The site on ClpS, the ATP-dependent Clp protease adapter protein from Nitrobacter, mixes nonpolar surface with charge. Its mostly helical face offers small alanines and larger hydrophobic side chains among acidic and basic ones. A binder has to cover the nonpolar part closely without stranding those charges away from water.

Target sequence: MSDIAVKPRTKAENKIERPRLYKVILHNDDFTPREFVVAVLMAEFNMTDGQAHKVMITADRLGSCVVGVFARDIAETKATRATDAGRSMGFPLLFTTEPEE

Starting nanobody: QVQLQESGGGLVQAGGSLRLSCAGSGRTSDIKFMAWFRQAPGKEREFVSSIQLSSGRQVYRDSVKGRFTIARDNAANAVYLQMNSLKPEDTAVYYCAALGIGGALVYWGQGTQVTVSS

Structure prediction before any mutation:
């Protein structure tokens, strides 16, 4: 359509404008106490006790586990806050972010 | 934000008992986890005990299991550490810590001295 500057966007074009989402990923380590990891997952990522334990076990088994998907700045803030909580107690707890495609 | 106030420290003879308390104030609804740490002179701070507030699950350092008990008082929004059969090696400054997840920060109290004489 020649009136692109004003033209109503198609549904596909509107979907393209949605913010890109980012995974937050918990990485396994051998030094952070399990109950601290569970507490961080429950408090920062709103998991139930059962969900947090499953994530912790998955990370132990596979090396890492996705804990949530968020808009970029939210994902980065959550990963940083969770990592810093461990660091302040002397634990090497690590959360990172990466795009969800 | 959260403020933590420790109390209950002091001087006690070996074999004796003390009860430490940690009262939280402020935005305490954000707290999911509370713990006790201790630091003896010239040593690194070490974990003593913790409680996960939603489940009540407790964790203890091996050297204090069976002698120390952590518990919560939901009405007072507080956690305490009952310390029995105290030994001189338990002498340290004891710190209360909370995981205040709203800001992803660890909150610390100022510490309370526990001294166990032989």

Numbering is sequential along each chain and follows no antibody scheme. All structures and binding outcomes here are computed, and none was measured.

At the start, the binder's F33 (CDR1) and L99 (CDR3) share the target's F36 and A39. In CDR2, Q52 hydrogen-bonds to target D49 and R57 pairs with target E35, while framework F37 and W108 cover target M89. This is the first working design. Edits always name binder residues.

## Variant 1

S55K/V59A/L99Y is predicted to impair binding, and the model cannot place it reliably. In the working design, CDR2's S55 has no steady partner, V59 touches target E35, and L99 rests on target F36, A39 and V40. Tyrosine may be too bulky and polar for that patch, though the edits cannot be separated.

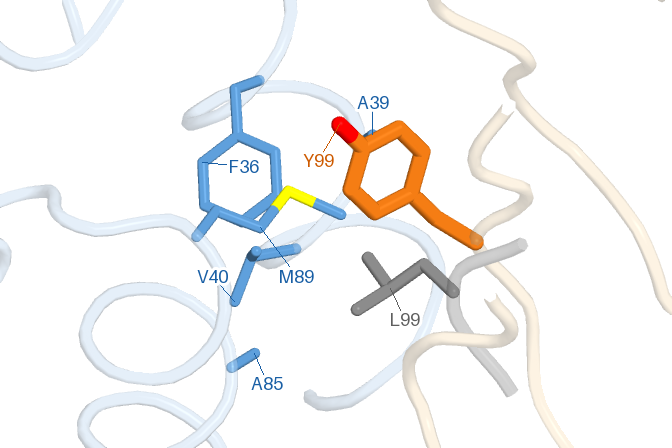
L99Y near target F36, A39 and V40, with the old side chain gray, the new one orange and target residues blue. Dashes in these pictures mark polar contacts in a single prediction; the text follows the consensus of the predictions, so the two can differ.

## Variant 2

Q52R/R57K is predicted to be neutral and is not kept. R52 replaces a hydrogen bond to target D49 with salt bridges to both D49 and E35, and touches V38. K57 still meets E35 but loses arginine's salt bridge. The CDR2 gains and losses may cancel.

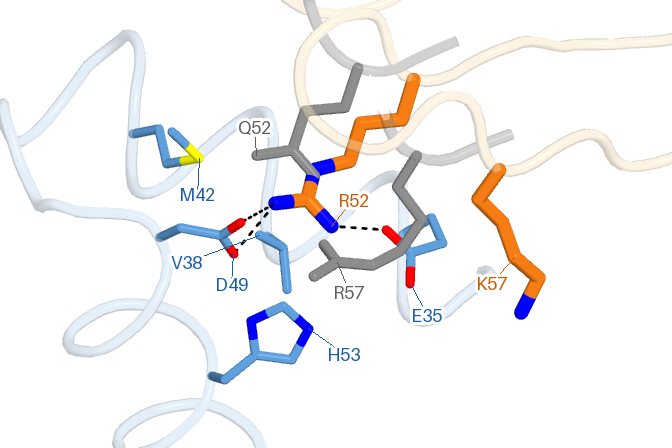
Q52R/R57K beside target E35, V38 and D49.

## Variant 3

F33V/V59L/L99I is expected to be a weaker binder, with no dependable docking. Both side chains covering target F36 and A39 become branched close to the backbone, which may spoil their fit. The longer leucine at 59, beside target E35, could also contribute.

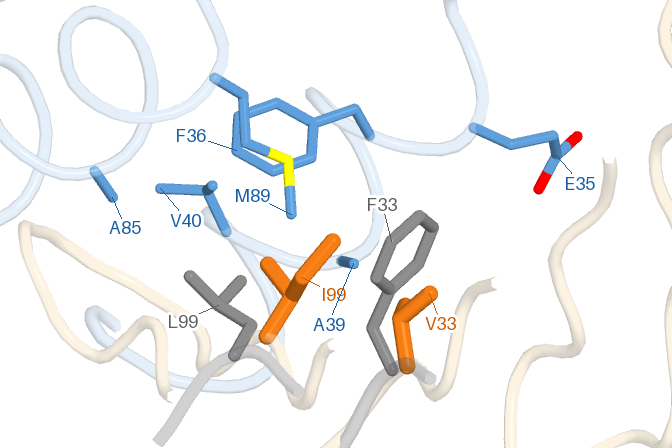
L99I/F33V near target F36, A39 and V40, overlaid on the earlier pose.

## Variant 4

I31L/F33L/Q52L/G102P is predicted to strengthen binding greatly and becomes the working design. L33 keeps phenylalanine's contacts with target F36 and A39. L52 trades the D49 hydrogen bond for packing against target E35, V38 and A39. Neither L31 nor P102 has a steady partner here.

Framework F37 gains target F91, and F47 reaches target P33 and F91. The leucines may let the whole face seat more closely, but no single edit can take the credit.

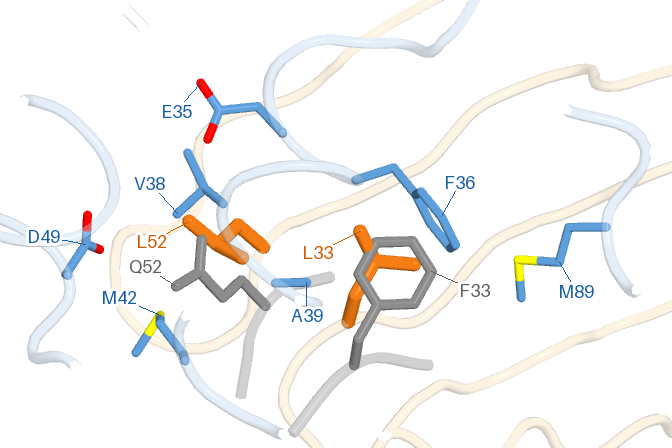
Q52L/F33L against target E35, F36, V38 and A39.

## Variant 5

With I101L/G103L, binding is predicted to weaken sharply. In CDR3, L101 retains the contact with target A43, and L103 leans on target R81, which glycine only grazed. These contacts do not explain the drop; the loop may need glycine's backbone freedom.

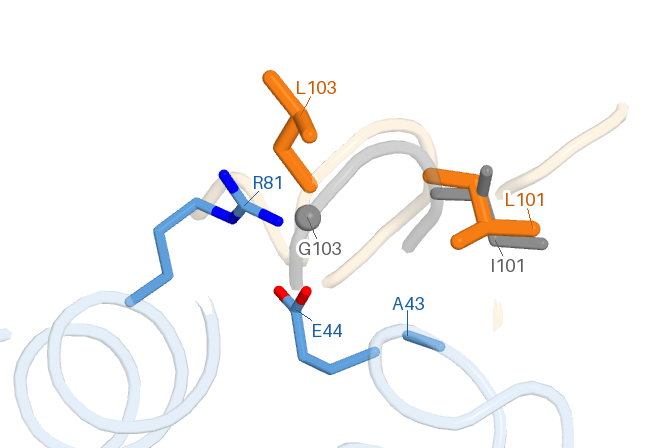
G103L/I101L beside target A43, E44 and R81.

## Variant 6

V59A/A104P is predicted to improve binding and is carried forward. Alanine draws back from target E35, and proline has no steady partner where A104 brushed target A43, E44 and A85.

The gains lie elsewhere: binder L33 reaches target E35, and L105 settles on target R81 and A85. Meanwhile, R57 loses its E35 salt bridge and I101 leaves target A43. Proline may reshape CDR3, while alanine may make room for CDR2.

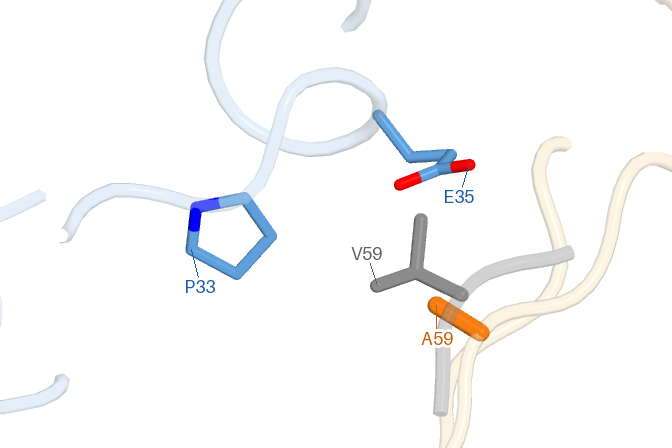
V59A beside target P33 and E35.

## Variant 7

S55I/R57W/A59L/P102R is predicted to be strongly deleterious. W57 gives up a salt bridge to target D49 for a hydrogen bond to E35 and packing on E35 and H53. L59 presses on target P33 and E35, I55 still only skims D49, and R102 loses the contact proline has by now made with target R81.

Binder K32 slips off target A39 and M42, and L52 off V38. Added CDR2 bulk may lever the binder away.

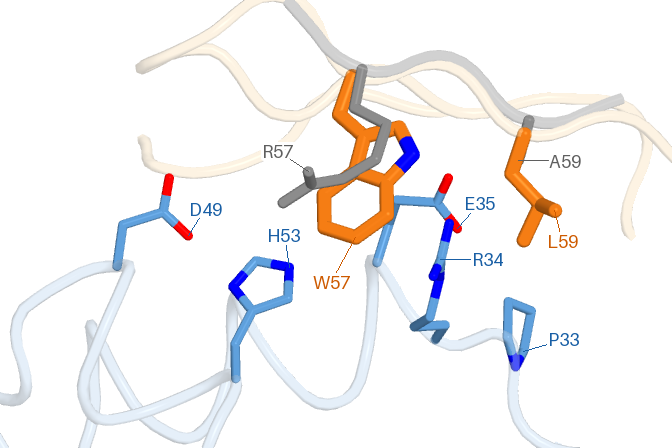
R57W/A59L near target P33, E35, D49 and H53.

## Variant 8

K32L/S55A/P104A is predicted to weaken binding. In CDR1, L32 keeps target M42 and A43 but loses A39. A55 and A104 make only glancing contact. Binder L33 leaves target E35, L52 leaves V38, and S54 loses a hydrogen bond to D49. Those losses apparently outweigh the restored contacts of binder R57 and I101.

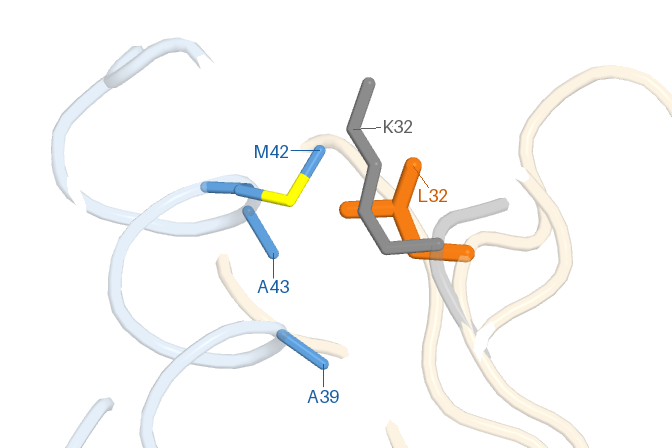
K32L beside target A39, M42 and A43.

## Variant 9

S50N/I101S/L105P is expected to be a stronger binder and takes over as the working design. Where isoleucine had lost touch, S101 packs on target A43 and hydrogen-bonds to its backbone. P105 gives up target R81 and A85, but neighboring P104 now covers both, plus A43. N50 in CDR2 only brushes the target. A small polar residue and consecutive prolines plausibly bring CDR3 closer to the helices.

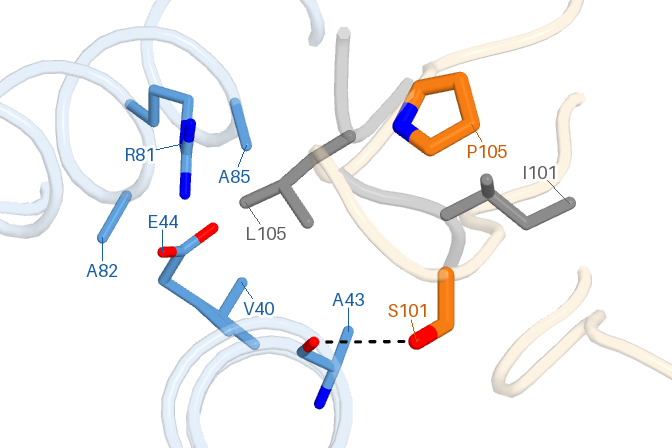
L105P/I101S near target A43, R81 and A85.

## Variant 10

S55K/A59F is predicted to impair binding severely, leaving no trustworthy arrangement. S55 lay at the edge of target D49, and A59 near target P33 and E35. Lysine might complement the aspartate, but any benefit is lost, perhaps because phenylalanine is too large for position 59.

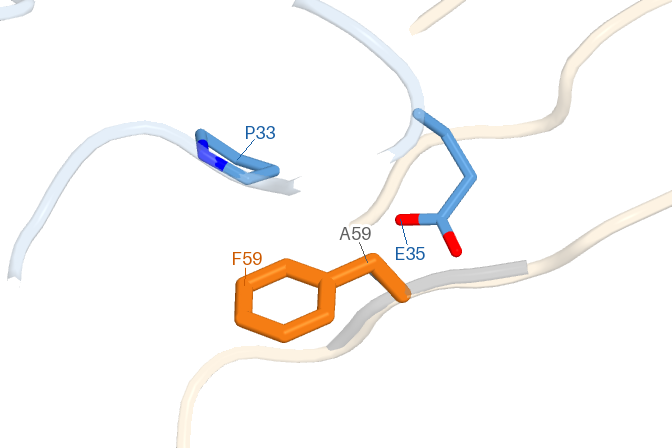
A59F beside target P33 and E35, overlaid on the earlier pose.

## Variant 11

For N50S/S55A/P104A the prediction is neutral, and the working design stays. S50 has no steady contact, A55 still skims target D49, and A104 loses proline's close packing on target A43, E44, R81 and A85. Binder L33 and L52 also leave target E35. The contacts do not explain this tolerance, though the remaining prolines may hold CDR3 in shape.

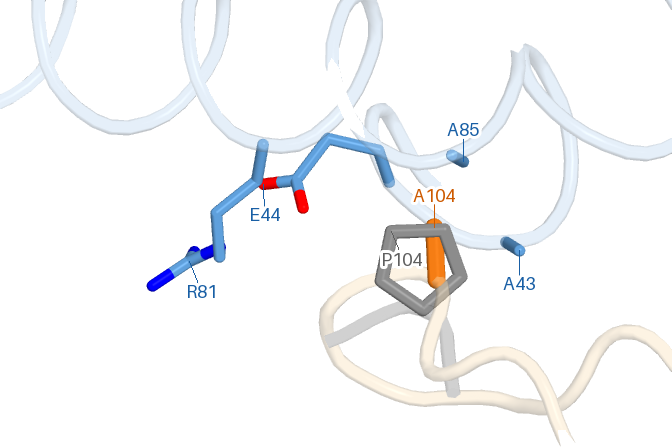
P104A near target A43, E44, R81 and A85.

## Variant 12

G103Q/P104E is predicted to be deleterious. Q103 loses glycine's backbone hydrogen bond to target R81. E104 forms no salt bridge with that arginine and abandons proline's packing. Binder S101 also leaves target A43, and V106 leaves S88, suggesting that these long polar side chains displace the loop.

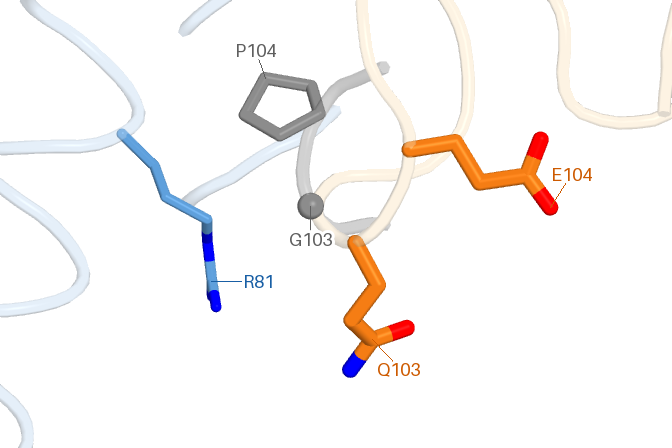
P104E/G103Q beside target R81, with the old binder overlaid on the new pose.

## Variant 13

K32L/S101G is predicted to leave binding about unchanged and is not adopted. L32 keeps target A43 and exchanges A39 for M42, while G101 loses serine's hydrogen bond to the A43 backbone. That bond appears dispensable, unless leucine compensates.

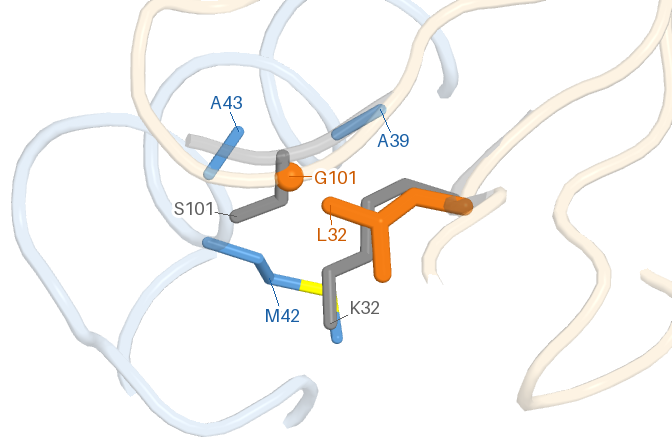
K32L/S101G near target A39, M42 and A43.

## Variant 14

L33I/S55D/L99Y is expected to be a much weaker binder, and its placement is uncertain. Both leucines over target F36 and A39 change shape, and an acid arrives near target D49. Poor fit, charge repulsion or both could be responsible.

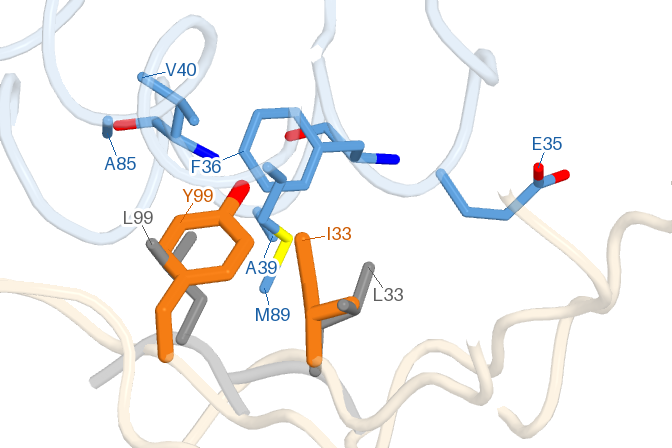
L99Y/L33I near target F36, A39 and V40, overlaid on the earlier pose.

## Variant 15

L33F/L52H/S55D/L99M is also predicted to weaken binding greatly, without a credible docked structure. All three leucines surrounding target A39 are replaced, and D55 again sits near target D49. Phenylalanine at 33 docked in the starting design, so it is unlikely to be the whole explanation.

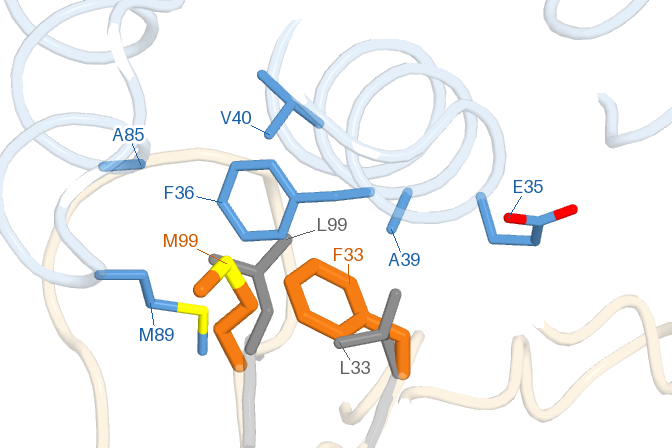
L99M/L33F near target F36, A39 and V40, overlaid on the earlier pose.

## Variant 16

A large impairment of binding is predicted for R57N/G100I. N57 still touches target E35 but lacks arginine's complementary charge. I100, like glycine, only grazes target A43. Binder P104 loses A43 and V106 loses target S88, so isoleucine may distort CDR3.

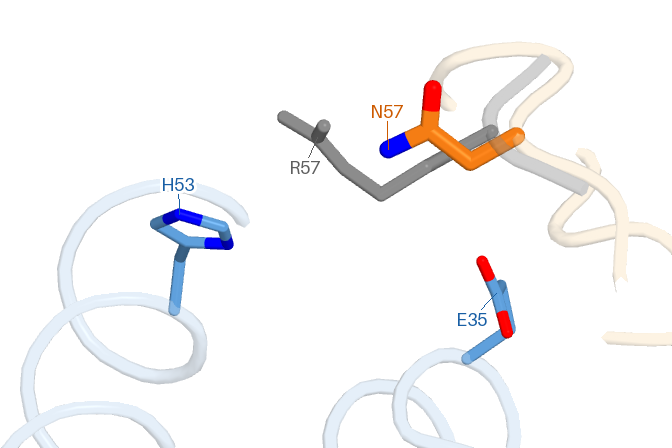
R57N beside target E35 and H53.

## Variant 17

L33P/N50M/S55A/A59S is predicted to be highly deleterious and yields no reliable complex. Proline removes the leucine covering target E35, F36 and A39 and may bend CDR1. Methionine adds length near target P33 and F36. The smaller changes at 55 and 59 affect only marginal contacts.

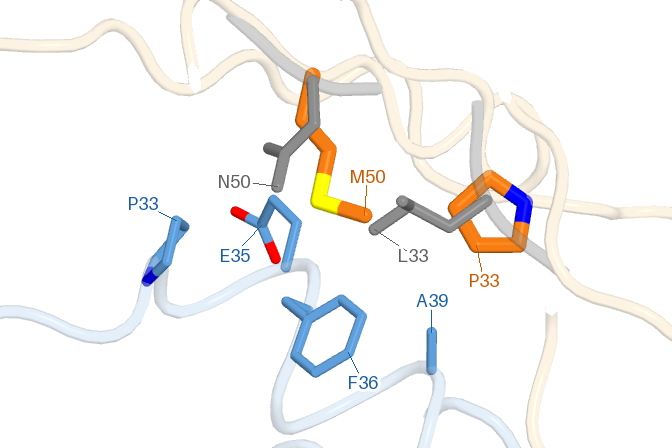
L33P/N50M near target P33, E35, F36 and A39.

## Variant 18

L52V/G103Y/V106L is predicted to impair binding substantially, and its binding mode is unresolved. Valine shortens the side chain that reached target E35, V38 and A39. Tyrosine replaces the glycine bonded to target R81, and leucine enlarges the residue lying on target A85, S88 and M89. Each could disturb a close fit.

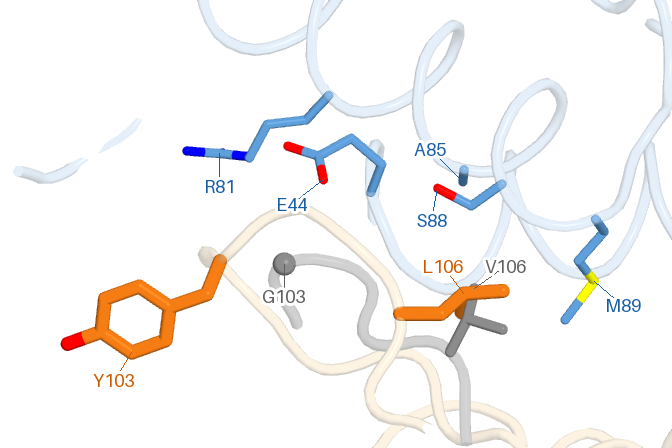
G103Y/V106L near target R81, A85, S88 and M89.

## Variant 19

L52G/S54A/S55P/G100S is expected to be a far weaker binder, with no convincing pose. It removes L52's packing on target E35, V38 and A39, along with S54's hydroxyl at target D49. Proline constrains CDR2, and serine replaces a glycine beside target A43. Stripping the CDR2 contacts is a plausible cause.

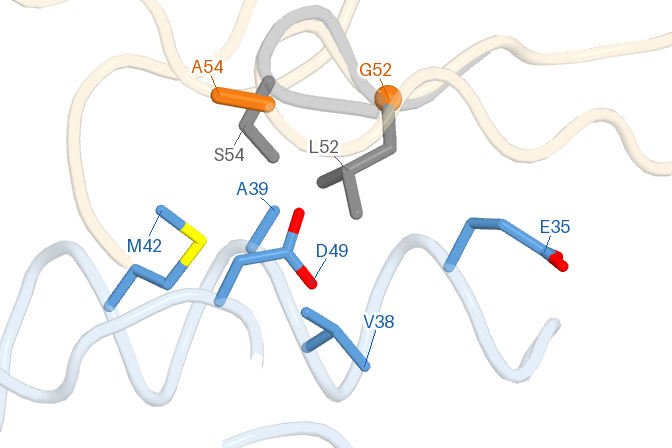
L52G/S54A near target V38, A39 and D49, overlaid on the earlier pose.

## What the predictions favor

Variant 9 is the best design overall, with a confidently modelled interface and much stronger predicted binding than the start. It carries I31L/F33L/S50N/Q52L/V59A/I101S/G102P/A104P/L105P.

Final nanobody: QVQLQESGGGLVQAGGSLRLSCAGSGRTSDLKLMAWFRQAPGKEREFVSNILLSSGRQAYRDSVKGRFTIARDNAANAVYLQMNSLKPEDTAVYYCAALGSPGPPVYWGQGTQVTVSS

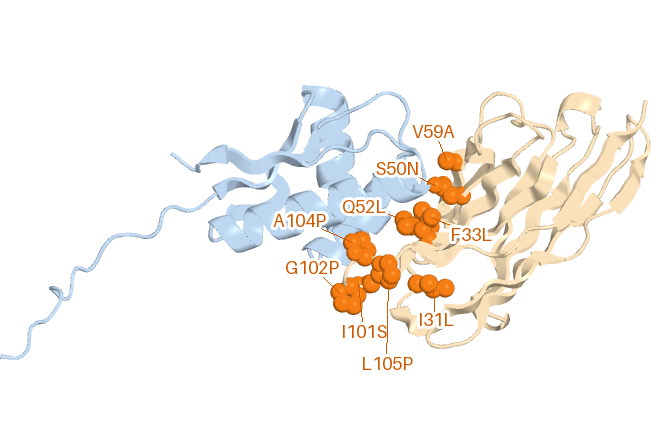
The final complex, with the target pale blue, the binder pale orange and side chains that differ from the start as orange spheres.

The predictions favor leucines at binder positions 33, 52 and 99, surrounding target A39 and covering F36, V38 and V40. Framework F37, F47 and W108, together with V106, extend this nonpolar face over target P33, M89 and F91. At the acidic edge, the design keeps S54 bonded to target D49 and R57 against E35, with a small residue at 59.

Along target A43, R81 and A85, the models prefer a compact, proline-rich CDR3, with glycine at 100 and 103, serine or glycine at 101, and proline or alanine at 104. Binder position 32 can take lysine or leucine.

The changes to avoid are replacing the three leucines, adding bulk at 59, giving either CDR3 glycine a side chain, and putting an acid at 55 or 104. Every variant combines edits, so these preferences remain inferences about individual positions.